User: The target is an HNH endonuclease from Ralstonia pseudosolanacearum: MTNPYVYGKSRHQRTEKPGQYKNYRRYKPTLRVEFKHRCVYCCAPDGDRPESYAVEHYLPKKDFPRLECTYENLFYACISCNTRKGAYWPRGPELKAGRFIPNPCDHVMFQHLRFNGVTVEAKTEAGRFAVAMLDLNSPQATQHRTNVVTALDLLKEKIESFEKARNRLELKHRQASISTTDYQSALATIDGQLAALSSSIGMLAGR

The starting nanobody, numbered sequentially, is: QVQLVESGGGLVQPGRSLRLSCAASGYILSAAVTAWYRQAPGKQRELVASIPLASITEYADSVKGRFTISRDNGKNTVYLQMNSLKPEDTAVYYCNVDPDEYWGQGTQVTVSS

Folding the sequences together gives this model.
Amino acid sequence: MTNPYVYGKSRHQRTEKPGQYKNYRRYKPTLRVEFKHRCVYCCAPDGDRPESYAVEHYLPKKDFPRLECTYENLFYACISCNTRKGAYWPRGPELKAGRFIPNPCDHVMFQHLRFNGVTVEAKTEAGRFAVAMLDLNSPQATQHRTNVVTALDLLKEKIESFEKARNRLELKHRQASISTTDYQSALATIDGQLAALSSSIGMLAGR
Amino acid sequence: QVQLVESGGGLVQPGRSLRLSCAASGYILSAAVTAWYRQAPGKQRELVASIPLASITEYADSVKGRFTISRDNGKNTVYLQMNSLKPEDTAVYYCNVDPDEYWGQGTQVTVSS
Repeated sequence: MTNPYVYGKSRHQRTEKPGQYKNYRRYKPTLRVEFKHRCVYCCAPDGDRPESYAVEHYLPKKDFPRLECTYENLFYACISCNTRKGAYWPRGPELKAGRFIPNPCDHVMFQHLRFNGVTVEAKTEAGRFAVAMLDLNSPQATQHRTNVVTALDLLKEKIESFEKARNRLELKHRQASISTTDYQSALATIDGQLAALSSSIGMLAGR
Repeated sequence: QVQLVESGGGLVQPGRSLRLSCAASGYILSAAVTAWYRQAPGKQRELVASIPLASITEYADSVKGRFTISRDNGKNTVYLQMNSLKPEDTAVYYCNVDPDEYWGQGTQVTVSS
């Protein structure tokens, strides 16, 4: 499955083991791998442009300076989600009302948020709060998700077309209908195109 | 109404263990920073342990290696496992939820021979 717009059905357990850094920005390459090149809140892939993504402090630095460089407090987020969350930390009345922003390591995101196509559906008060605070269904966000999904669908159709061509080529070679030289040349071309398409999918889906 | 109810205190001999529980109602512990504090007679309340996130725990130097804080989100309960208890651990233990500083009633722990 290459659709990046999926919330996890269980808590994510961190697998990366970074060093101990005194500059939290040094964790960004590790967080990018940990969260598969996607924003943890809106699932938007970074399109191989990690400079437009941020190291997000779930417990904000202002209120929790001792956790500024604690890897388990750090997440990979797009600029929009990071900026909109800001230094937000819920007060007791907000928490009593169930209004907090879920994260994939401390909560089960699927319990709160789900994609219906390119629209984020909230399933709980925390989900409704997160959709509103992070503006997850803005026209810009939904259009961007539509563009990504459309591009991925087209790339998958092209991959299927090349896979079928590869199968036909192999059959012709087994039947001795083409020379070994012609087979090897055509196979190299097809496999080159498949590799390029796979690279494009990885960039668009956020592996 | 937010309620935090501590339990599990008691009188024990040095070297023994106790497990404290803090059950919450009207509050979601998995979305909050939860901590244990203690207050000995005539002393200020001091932080013992905190669990700000599921994978982050912090301890006072005096209890490191002996006490373990944990949280059960399904029961909305936080625990403090206290091993190798010393007379210096004698205090009233309180659970606390930040940011609104909700406190439980406290549970007495007495360690004496």

Model: None of these binders has been made or tested; all structures and binding effects are predictions.

User: I56V with D98Y would impair recognition of the target. True?

Model: Not true; predicted recognition improves. In CDR2, Val56 keeps isoleucine's contacts with target Thr70 and Glu72 but loses Asn73. In CDR3, Tyr98 packs against target Phe64, which aspartate only grazed. Aromatic packing may help, though neither substitution is isolated. Both carry forward.

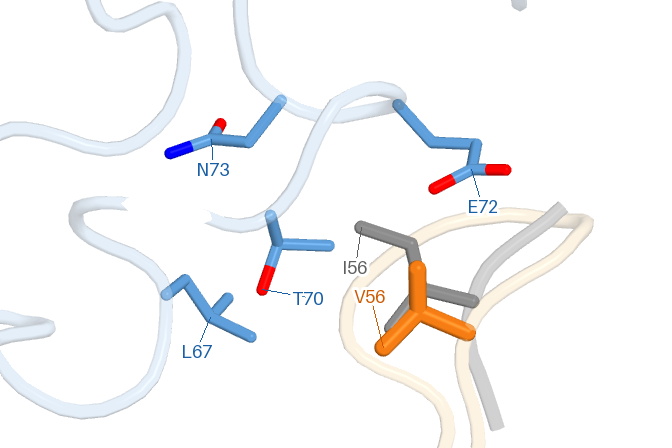
I56V beside target Thr70, Glu72 and Asn73, with the old side chain gray, the new orange and target residues blue. In every panel, a dashed line is a polar contact in that particular model; the description keeps to bonds found in a majority of the models.

User: Tell me whether P99R affects how the binder binds the target.

Model: It seems to: predicted binding improves. Proline in CDR3 only packed against target Arg91. Arginine adds a salt bridge to target Asp63 and a hydrogen bond to Trp89's backbone, which apparently outweigh having a like charge near Arg91. The current lead takes Arg99.

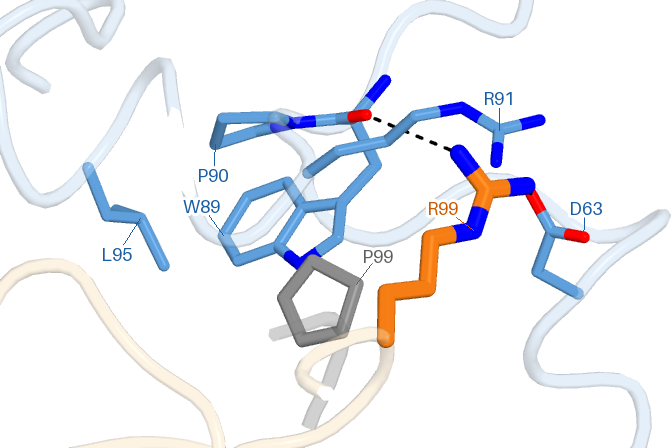
P99R with target Asp63, Trp89 and Arg91.

User: Would you expect R99E to help this binder engage the target?

Model: Yes, it should help. Glutamate gives up both of arginine's bonds but packs against target Trp89 and forms a salt bridge with Arg91, plausibly turning repulsion into attraction. Binder Ala32 also gains contact with target Leu95. Glu99 is kept.

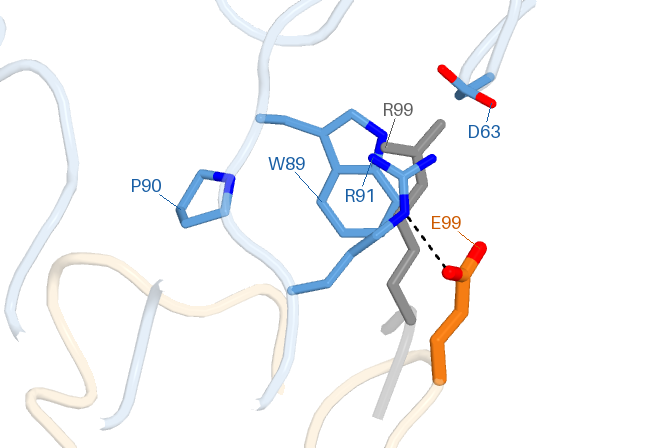
R99E with target Asp63, Trp89 and Arg91.

User: P52E with Y98D would impair recognition. True?

Model: True, and severely: no reliable complex is predicted. In the current lead, CDR2's Pro52 touches target Leu67, and Tyr98 touches target Phe64 and Trp89. Placing charges against these hydrophobic groups may be costly, but the two effects can't be separated.

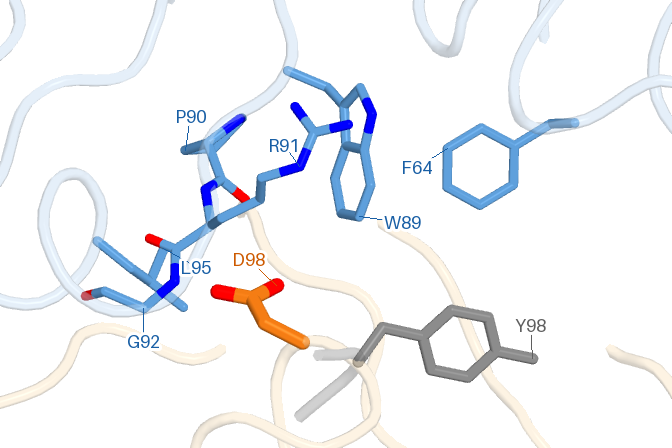
Y98D overlaid on the earlier pose, near target Phe64 and Trp89.

User: Does V33P affect binding?

Model: It seems to: predicted binding weakens. Proline meets the same target residues as CDR1's valine, namely Leu59, Phe64 and Trp89, while binder Leu53 loses contact with target Asp106. Proline's constrained backbone may subtly displace the loops.

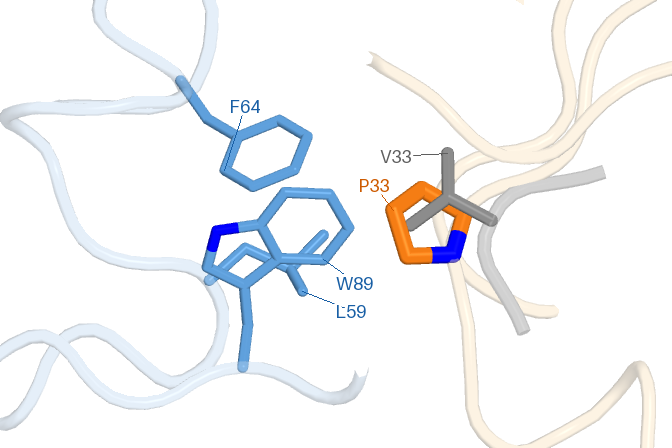
V33P with target Leu59, Phe64 and Trp89.

User: Would you expect A54Y to help?

Model: No, it should hinder engagement greatly. Ala54 in CDR2 sits against target Asp106 and hydrogen-bonds to it through its own backbone. Tyrosine yields no dependable pose, perhaps because its ring cannot fit that close approach.

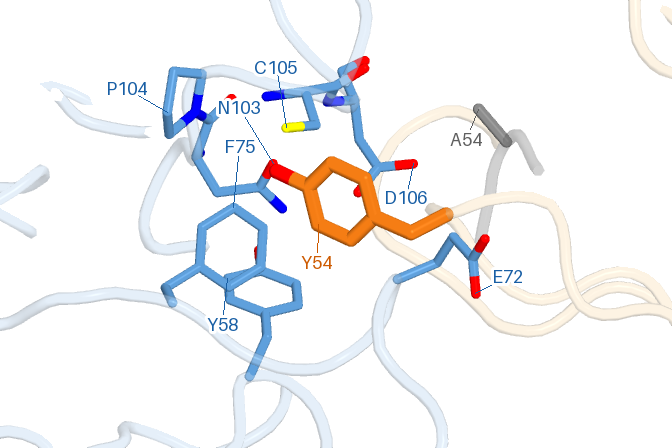
A54Y overlaid on the earlier pose, near target Tyr58, Glu72 and Asp106.

User: P52Y would impair recognition. True?

Model: True, the prediction is worse. Tyrosine keeps proline's contact with target Leu67 and also reaches Leu59 and Phe64, while binder Ala32 loses target Leu95. The added packing doesn't explain the decline; proline may help hold CDR2 in shape.

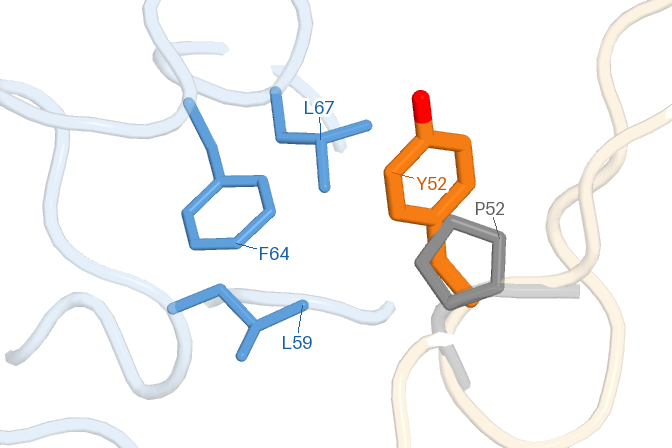
P52Y with target Leu59, Phe64 and Leu67.

User: Tell me whether V97M affects binding.

Model: It seems to: modelled binding weakens. Valine in CDR3 rests against target Leu95, whereas methionine meets Gly92 instead, and binder Ala32 loses Leu95 too. Glycine, lacking a side chain, is probably a poorer hydrophobic partner.

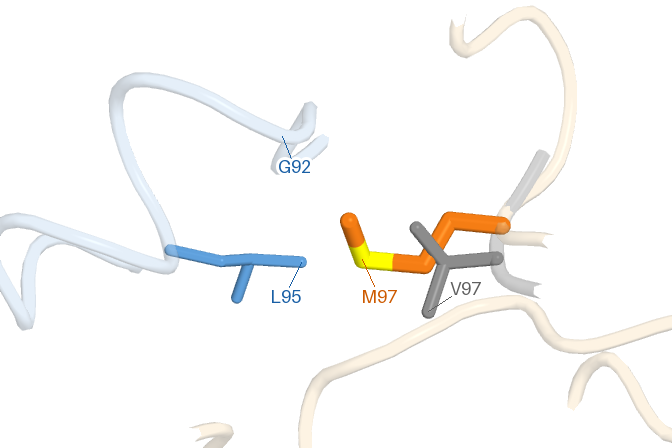
V97M with target Gly92 and Leu95.

User: Should Y98N help the binder engage?

Model: No, predicted engagement is about the same. Asparagine loses target Phe64, keeps Trp89 and hydrogen-bonds to Pro90's backbone. Binder Glu101 gains a hydrogen bond to target Gly92's backbone, while binder Glu99 loses its packing and salt bridge. Gains and losses seem to cancel, and Tyr98 stays.

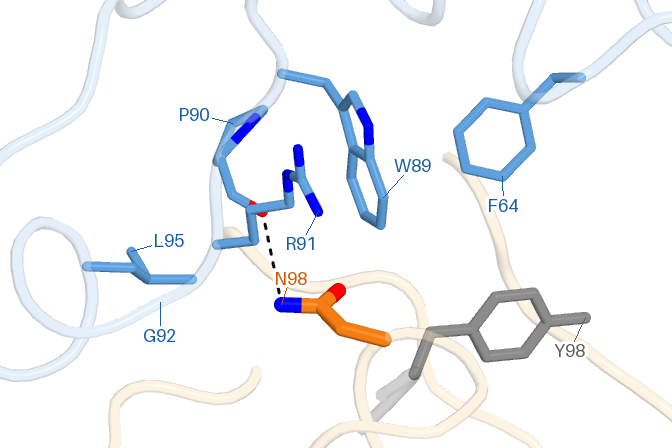
Y98N with target Phe64, Trp89 and Pro90.

User: A54Y with D100N would impair recognition. True?

Model: True, it is predicted to suffer badly, with no credible pose. CDR3's Asp100 only brushes target Lys96 in the current lead. Tyr54 alone already disrupts the modelled complex, so this says little about Asn100.

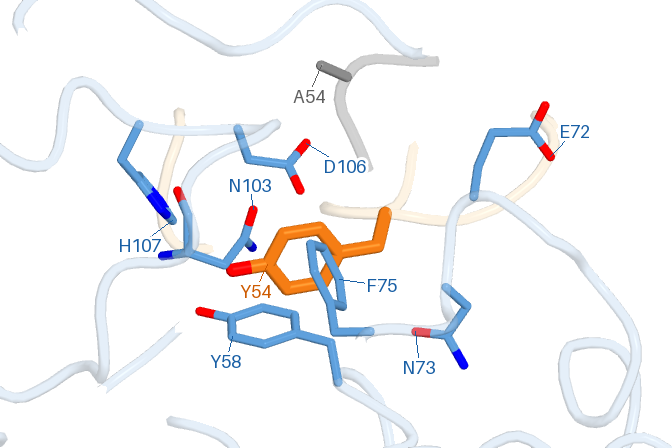
A54Y overlaid on the earlier pose, near target Asn103, Asp106 and His107.

User: Does L53Y affect binding?

Model: It seems to: predicted binding weakens sharply. CDR2's Leu53 nestles among target Tyr58, Leu59, Asn73 and Asp106. With tyrosine the binder finds no convincing placement, suggesting that this site cannot accommodate a rigid ring.

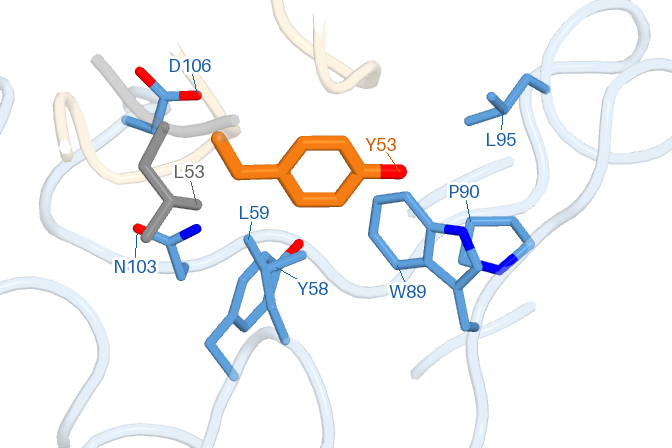
L53Y near target Tyr58, Leu59 and Asp106.

User: Would you expect A54Y with E58W to help?

Model: No, it should hinder engagement severely; no trustworthy pose emerges. Tryptophan cannot form the salt bridge that CDR2's Glu58 makes with target Arg66, but Tyr54 alone could account for the result.

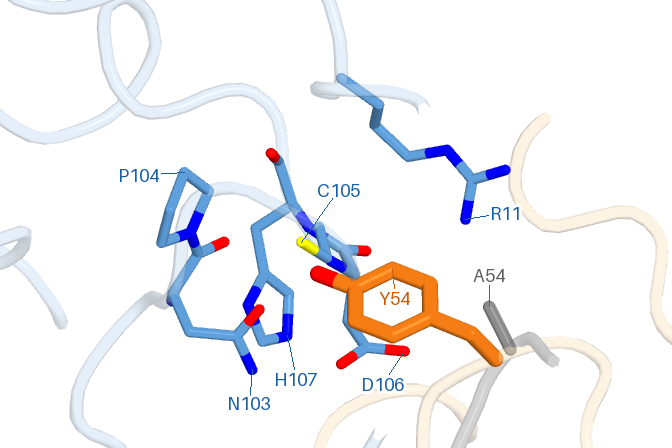
A54Y overlaid on the earlier pose, near target Arg11, Cys105 and Asp106.

User: A54S would impair recognition. True?

Model: True, the prediction is far worse. Serine hydrogen-bonds to target Asp106, but alanine's backbone bond and packing there disappear. Binder Val33 also loses target Trp89, and binder Glu99 loses its salt bridge. Even an added hydroxyl seems enough to shift the interface.

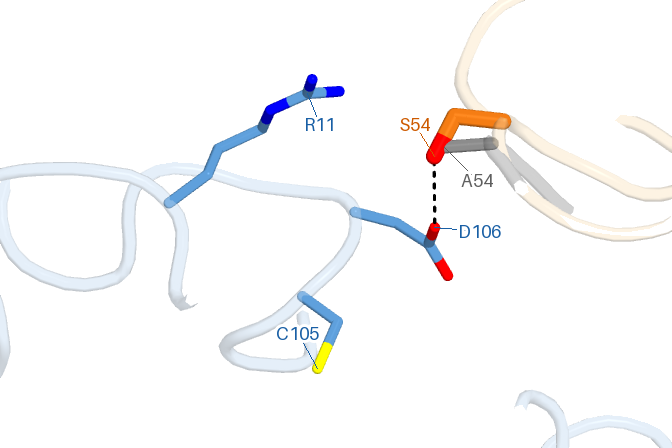
A54S with target Arg11, Cys105 and Asp106.

User: Tell me whether L53W affects binding.

Model: It seems to: predicted binding is much weaker, with no reliable pose. Like tyrosine, tryptophan is probably too bulky for leucine's place beside target Tyr58 and Leu59.

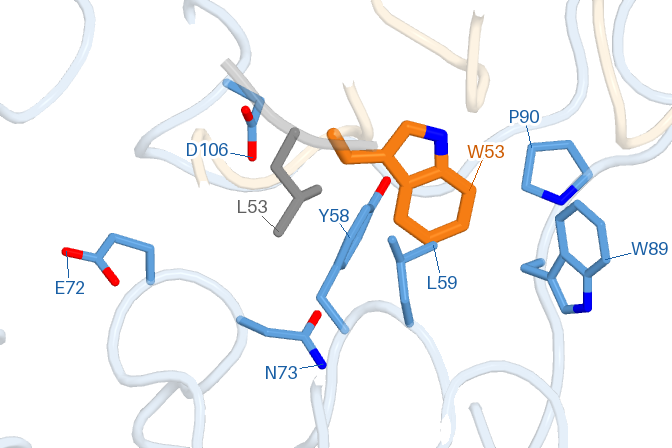
L53W overlaid on the earlier pose, near target Tyr58, Leu59 and Asp106.

User: Would you expect A31L to help?

Model: No, it should hinder engagement considerably. In CDR1, leucine keeps alanine's contact with target Phe100 and adds Leu95. However, binder Ser30 loses its backbone hydrogen bond to target His107, and binder Ala32 loses Leu95. The extra bulk may push the loop away.

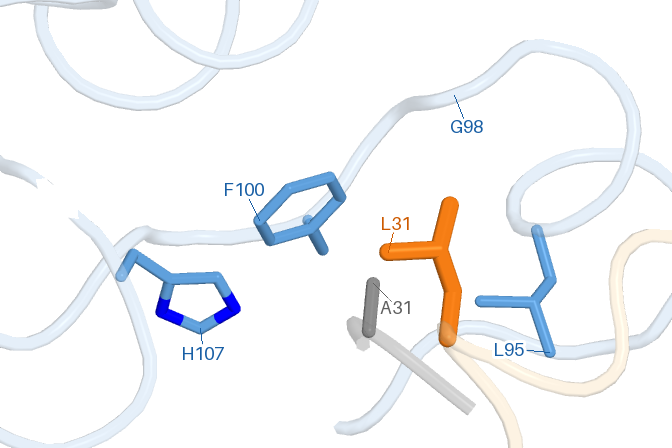
A31L with target Leu95, Phe100 and His107.

User: Which design is best overall?

Model: The variant carrying I56V, D98Y and P99E, predicted to be far better than the start: QVQLVESGGGLVQPGRSLRLSCAASGYILSAAVTAWYRQAPGKQRELVASIPLASVTEYADSVKGRFTISRDNGKNTVYLQMNSLKPEDTAVYYCNVYEDEYWGQGTQVTVSS

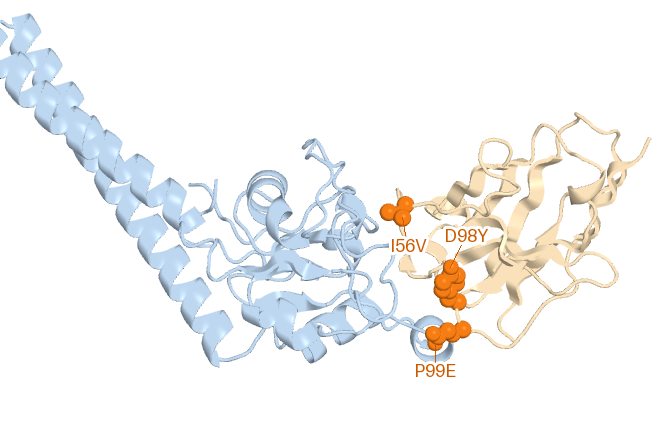
The final complex, with the target pale blue, the binder pale orange and changed side chains as orange spheres.

User: What does this target want from a binder?

Model: The predictions favor compact, nonpolar side chains in CDR1 and CDR2: Ala31 against target Phe100, Val33 against Leu59, Phe64 and Trp89, Pro52 against Leu67, Leu53 beside Tyr58, and Ala54 with its backbone bonded to Asp106.

In CDR3, they favor Val97 against target Leu95 and glutamate at binder position 99, opposite target Arg91. Binder position 98 accepts tyrosine or asparagine. The best design also has Val56 and a salt bridge from its Glu58 to target Arg66, though neither contribution is isolated.

They disfavor enlarging binder positions 31, 53 and 54 most strongly, and also proline at 33, tyrosine at 52 and methionine at 97. Extra contacts from a larger side chain don't reliably improve the prediction, especially when neighboring contacts are lost.